A minibinder for a halobacterial DUF7344 protein

The target was a DUF7344 domain-containing protein from Halobacteria, possibly a single domain of it.

Target sequence: MDGDQLSLDTVFDLLSHSRRRHALAVLGNYDEPMTLADLADEVAVRQHEASLDEISAEEVADIYFRLYHKDVPKLTAADVVAYDQERDLVAADDNLDQCLEHFPARDE

Starting binder sequence: SPEDFRQYLRDLYERVLSRAKGEEEEEVKEIFEELFEELEGASSNRDVRRVIRKLFSKRRVFFPVYAEEDD

The two are predicted to dock like this:
């Protein structure tokens, strides 16, 4: 019962963009909070299927700002992630697992 | 590259400034003047990364640009 607080419409809206799916997959693989900047790096790697050294700084900055201004607000409102504004830290929250059930997130 | 990032920053500045209102306009100008000055001395990817970190510390001023993307 706990953790089933999202409607399917909400889950599918959250998963409707590949950037959000990549971000959730990264957070699902880590048990600790991470900086939004580190999350943006990891999302960039997944999105471009390339090493970070091959990805331009401006591309990473664009991903970071989209995460900060669009995705994190949506995800925090749904209790999927928790965000510490002062430290710029993002972590998995109660409903992350519900979202992960709808797509394969792990590469183990 | 510093040159590619300078162009990115110039484009971002124009987009943010066009949406700024009243006192926000002066804040945006001050932020970007500092960023451009710091980037003017940049000659390496390390220098660009330093400017990027400063850009991220000012992240809230870019809200109007990104809020309009997906209507």
């Amino acid at each position: 019962m706990d953790g089933d607080q999202l409607s399917l419409d909400t889950v599918f809206d959250l998963l409707s963009h590949s950037r959000r799916r990549h971000a959730l997959a990264v957070l699902g693989n880590y048990d600790e909070p991470m900086t939004l900047a580190d999350l943006a790096d990891e999302v960039a790697v997944r999105q471009h299927e390339a090493s970070l050294d091959e990805i331009s700084a401006e591309e990473v900055a664009d991903i970071y700002f989209r995460l900060y201004h669009k995705d994190v607000p949506k995800l925090t409102a749904a209790d999927v992630v928790a965000y510490d504004q002062e430290r710029d830290l993002v972590a998995a929250d109660d409903n992350l697992d519900q979202c992960l059930e709808h797509f394969p997130a792990r590469d183990e | 590259s510093p040159e590619d990032f300078r162009q990115y920053l110039r484009d971002l500045y124009e987009r943010v400034l066009s949406r700024a209102k009243g006192e926000e306009e002066e804040e945006v100008k001050e932020i970007f003047e500092e960023l451009f000055e710091e980037l003017e001395g940049a000659s390496s990817n390390r220098d660009v990364r330093r400017v990027i970190r400063k850009l991220f510390s000012k992240r809230r001023v870019f809200f109007p640009v990104y809020a309009e993307e997906d209507d």

All structures and changes in binding described here were computed, and none was checked by experiment.

The 71-residue binder began with its first and third helices against the target helix that carries A57, A61, F65 and H69. Binder F5, Y8 and I52 covered the end around target A57, E58 and A61. Binder L55, F56, R59, F62 and Y66 gathered around target F65, with F63 beside target H69. In the binder's tail, E69 and D70 formed salt bridges with target R66 and K70.

1. The Y8K/Y66T form of the binder was predicted to grip the target less tightly than the starting design. Binder Y8 had rested against target E58 and A61, while Y66 had covered target F65, R66 and H69 and hydrogen-bonded to D62 and K70. The variant could not be placed reliably. Losing either ring might have been responsible, and the starting design remained the current lead.

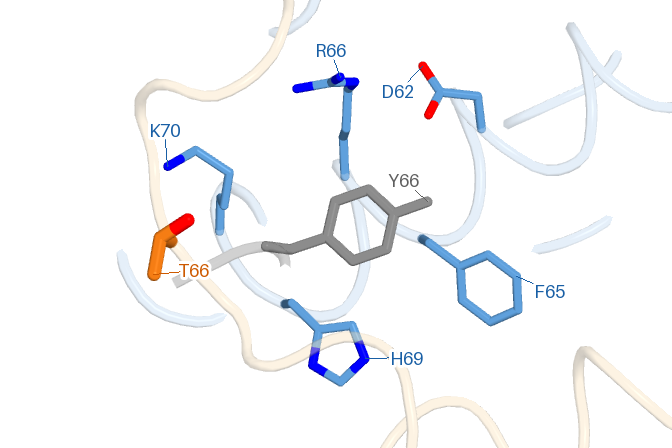
Y66T overlaid on the earlier design's pose near target D62, F65, R66, H69 and K70, with the old side chain gray, the new one orange and target residues blue. These views use one predicted model apiece and draw its polar contacts as dashes; the text goes by what most predictions agree on, which may be fewer bonds.

2. With Y66F introduced, predicted affinity held steady. Phenylalanine kept the contacts with target F65, R66 and H69 but lost the hydrogen bonds to D62 and K70, suggesting that those bonds added little. The mutation was not retained.

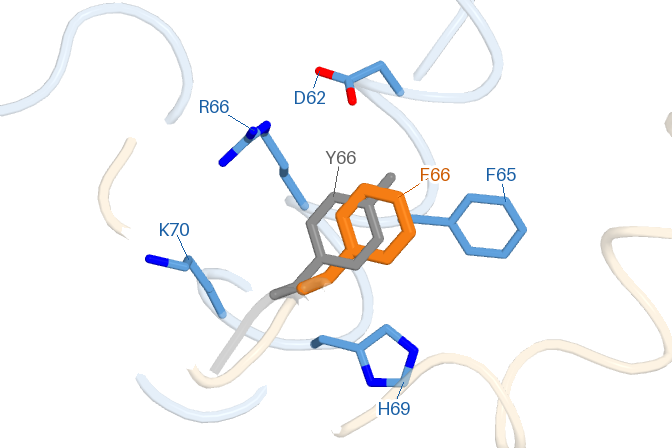
Y66F with target D62, F65, R66, H69 and K70.

3. With R59Q included, the binder was expected to underperform the current lead. The arginine had stretched along target Y64, F65, Y68 and D88, with hydrogen bonds to H69 and the Q85 backbone. Glutamine is shorter and uncharged, but with no dependable pose the cause remained uncertain. Arginine stayed.

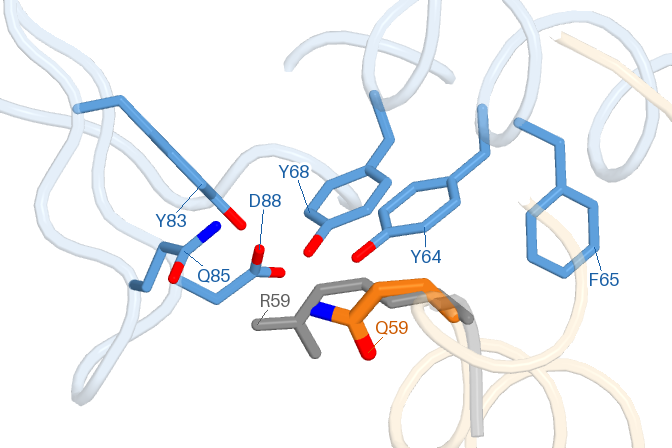
R59Q with target Y64, F65, Y68, Y83, Q85 and D88.

4. On mutation to F5Y, predicted binding suffered. The phenylalanine had lain against target A57 and E58, and the variant gave no trustworthy pose. The added hydroxyl may have been hard to accommodate there, and F5 was kept.

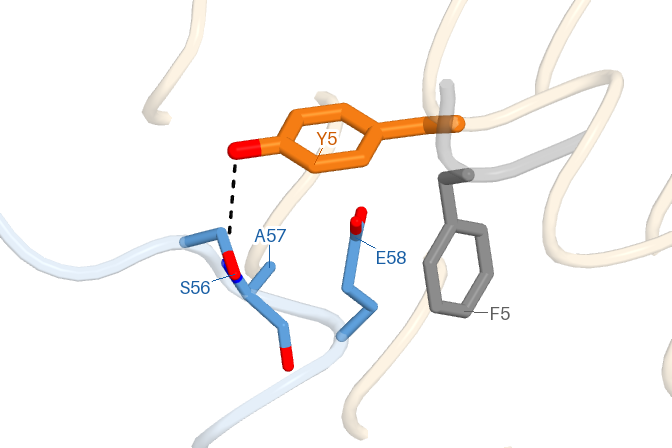
F5Y with target S56, A57 and E58.

5. The F56E/R59K form was computed to hold the target less tightly. Binder F56 had occupied a hydrophobic patch formed by target A37, A61, Y64 and F65. Burying a carboxylate there would probably be costly, although lysine also lacks arginine's flat hydrogen-bonding group. No clear pose emerged, and both mutations were dropped.

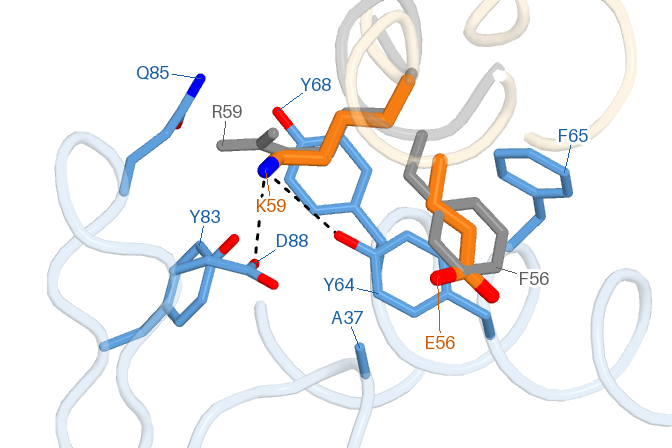
F56E/R59K with target A37, Y64, F65, Y68, Y83, Q85 and D88.

6. With V48I in place, modelled affinity stayed about level. Both side chains only grazed target A57, so the extra carbon apparently found little to cover. The salt bridge from binder E69 to target R66 disappeared without evident cost. The current lead was unchanged.

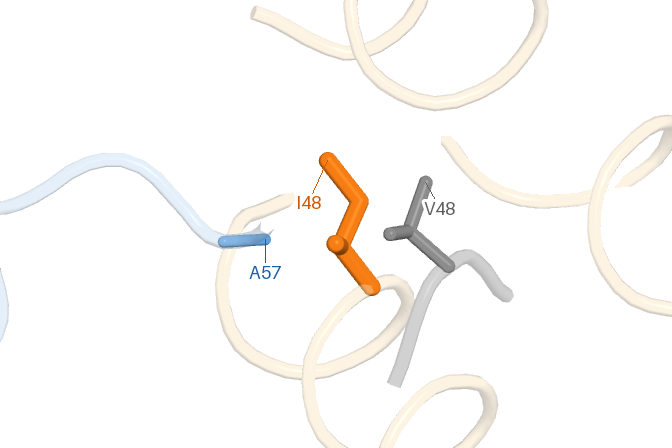
V48I with target A57.

7. Carrying Y8R, the binder was expected to fall behind the current lead. Arginine might in principle have paired with target E58, but the variant had no well-defined pose. This suggested that a ring against target E58 and A61 was worth more than a complementary charge. The mutation was discarded.

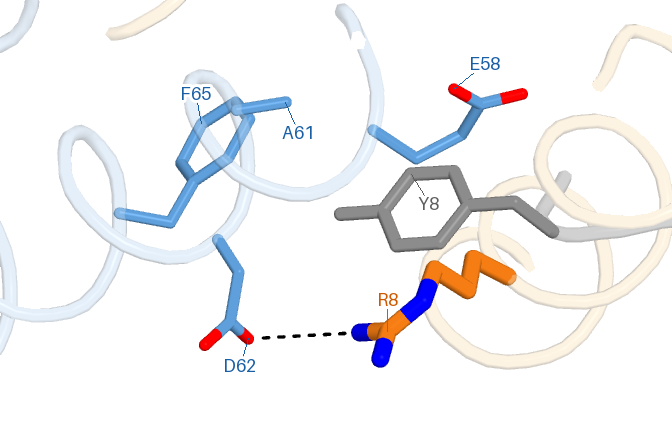
Y8R with target E58, A61, D62 and F65.

8. In the case of R59A, predicted binding was essentially unaffected. Alanine made no lasting contact, and binder F62 and Y66 lost touch with target F65 and H69, respectively. However, binder R60 now lay against target Y64 and F65 and hydrogen-bonded to Y64. This neighboring arginine may have compensated, though why glutamine was not similarly tolerated was unclear. The current lead kept R59.

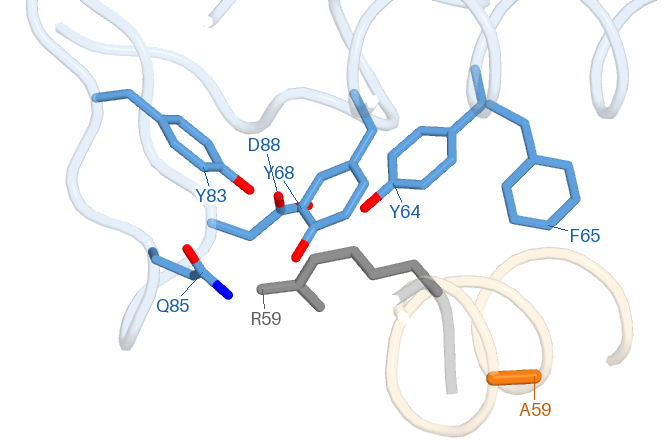
R59A with target Y64, F65, Y68, Y83, Q85 and D88.

9. The D4S/F62M form was predicted to grip the target more tightly. Binder D4 had placed a negative charge near target E58, whereas serine hydrogen-bonded to it. Methionine preserved the contact of binder position 62 with target F65. Relief of repulsion was a plausible explanation, but the mutations were not tested separately. This variant became the current lead.

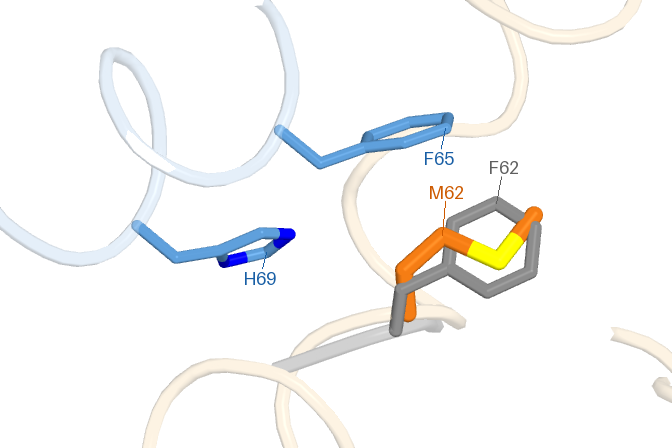
F62M with target F65 and H69.

10. With F56I/D71E introduced, computed affinity fell. Isoleucine still touched target Y64 and F65 but no longer reached A37 or A61. In the binder's tail, E71 stayed against target H17 but lost the salt bridge that aspartate had made with target R19. Binder R59 also traded contacts with target Y83 and D88 for a hydrogen bond to Y68. Either mutation could have contributed, and neither was kept.

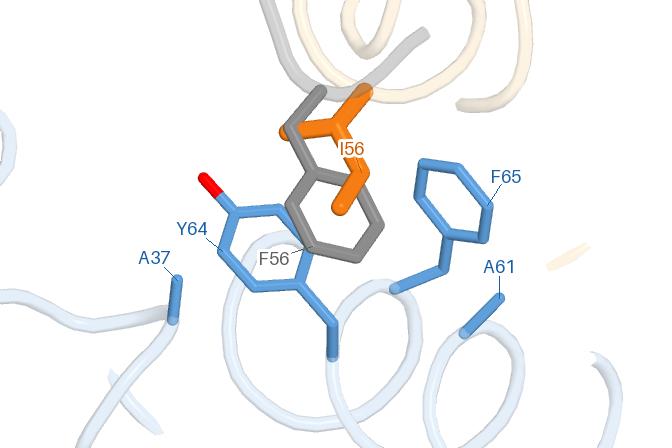
F56I with target A37, A61, Y64 and F65.

11. With L12I/F63L included, the binder was expected to track the current lead closely. Position 12 lost only a glancing contact with target F65. Binder L63 still met target H69 and added a backbone hydrogen bond to it, so a ring seemed unnecessary there. The pair was not carried forward.

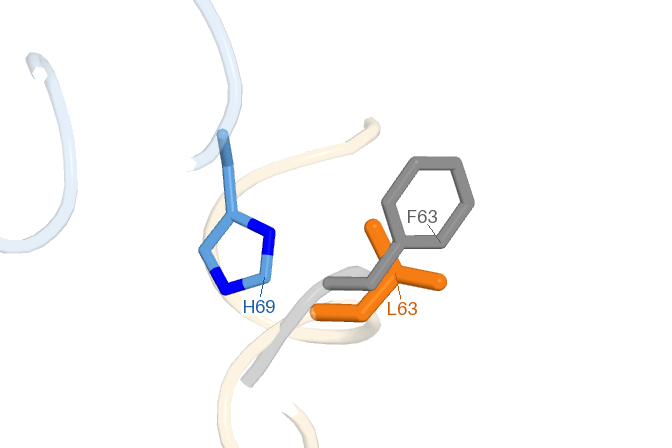
F63L with target H69.

12. On mutation to D70P, predicted binding improved. In the current lead, this tail aspartate only brushed target K70, and proline only brushed target R66. The contacts did not explain the gain, although proline may have usefully stiffened the tail. The variant became the current lead.

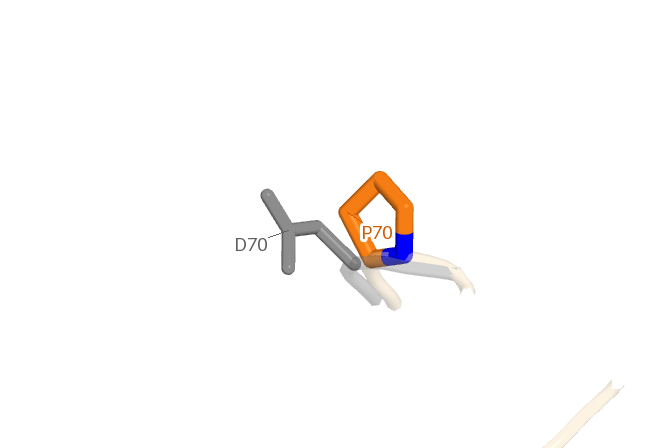
D70P, with no target residue close enough to be drawn.

13. The Y8W form was modelled as holding the target more tightly. Tryptophan kept the contacts with target E58 and A61 and extended to F65, so its broader ring probably covered the helix better. Elsewhere, binder R59 gained a hydrogen bond to target Q85, while binder Y66 lost one to target K70. W8 joined the current lead.

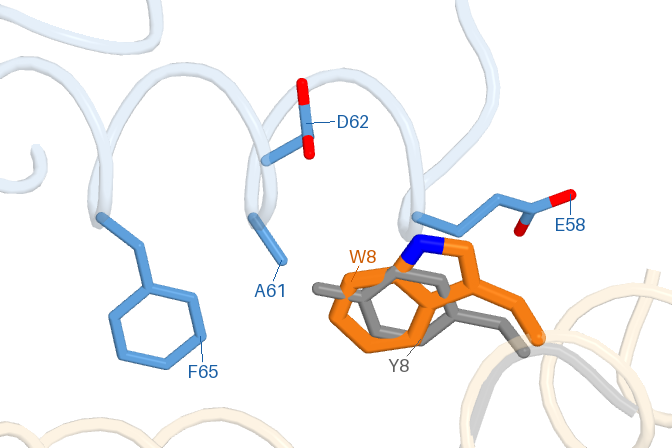
Y8W with target E58, A61, D62 and F65.

14. With R60E/M62W introduced, predicted affinity fell sharply. Binder R60 had leaned on target Y68, while glutamate found no stable partner. Binder W62 spread across target Y64, F65 and Y68, and binder R59 lost its interactions with target F65 and H69 and a hydrogen bond to Q85. The bulky ring may have crowded R59, or the charge reversal may have been unfavorable. New contacts, including a salt bridge from binder R53 to target D38, did not compensate, and the variant was set aside.

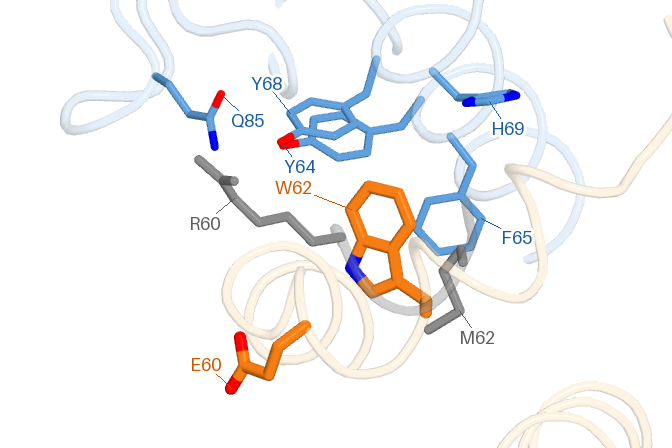
R60E/M62W with target Y64, F65, Y68, H69 and Q85.

15. Carrying I52M/F56L, the binder was expected to outbind the current lead. Isoleucine had touched only target A57, whereas the longer methionine also reached V60 and A61. Leucine gave up target A37 but retained A61, Y64 and F65. Binder R49 and A67 also gained contacts with target A57 and H69, respectively. The two flexible side chains may have fitted the surface better together, and both entered the current lead.

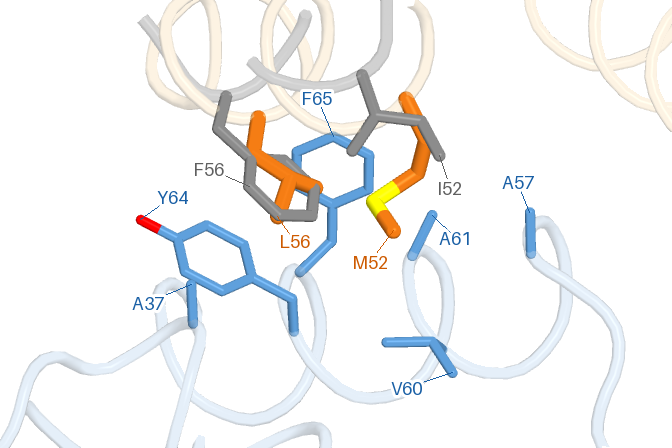
I52M/F56L with target A37, A57, V60, A61, Y64 and F65.

16. In the case of F5L/L56I, predicted binding suffered. Binder L5 kept target E58 but lost A57, and I56 retained only target Y64. Binder W8, R49 and M52 also lost contacts, despite new bonds from R59 to target Y64 and D88. Isoleucine, branched close to the backbone, again missed target A61, although its effect was never isolated. Both mutations were dropped.

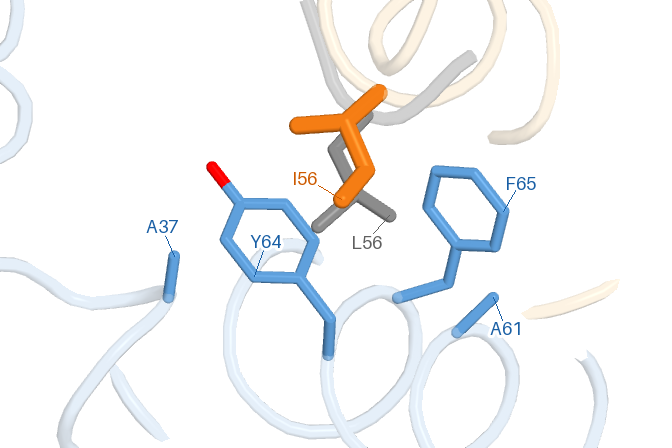
L56I with target A37, A61, Y64 and F65.

The best design was variant 15, carrying D4S/Y8W/I52M/F56L/F62M/D70P. It was predicted to bind far better than the starting design, with a confidently modelled interface.

Final binder sequence: SPESFRQWLRDLYERVLSRAKGEEEEEVKEIFEELFEELEGASSNRDVRRVMRKLLSKRRVMFPVYAEEPD

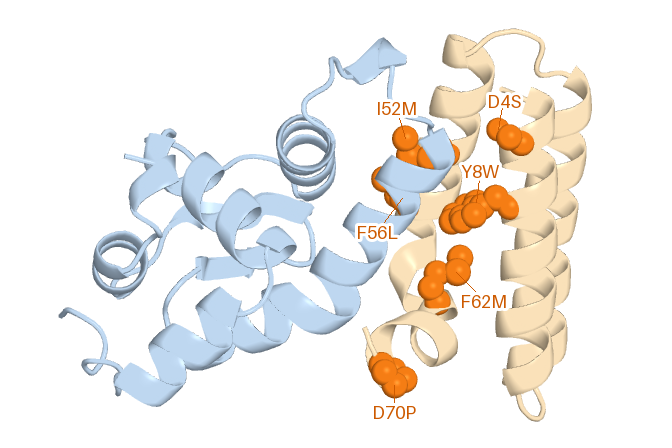
The final complex, with the target pale blue, the binder pale orange and side chains that differ from the start as orange spheres.

For this target, the predictions favored close hydrophobic coverage of its helix from A57 to H69. At one end, binder position 5 preferred phenylalanine to tyrosine, and position 8 preferred a broad ring to a positive charge. In the middle, methionine at 52 and leucine at 56 together suited target A57, V60, A61, Y64 and F65. Binder L55, M62 and an aromatic residue at 66 surrounded target F65, while phenylalanine or leucine at 63 met target H69.

Around that core, the predictions favored a neutral hydrogen-bonding residue at binder position 4 (tested only alongside M62), an arginine at 59 or 60 beside target Y64, and proline at 70. The changes to avoid were R59Q, F5Y and Y8R. Glutamate or isoleucine at 56, glutamate at 60 and tryptophan at 62 also warranted caution, though each appeared only in combination with another mutation.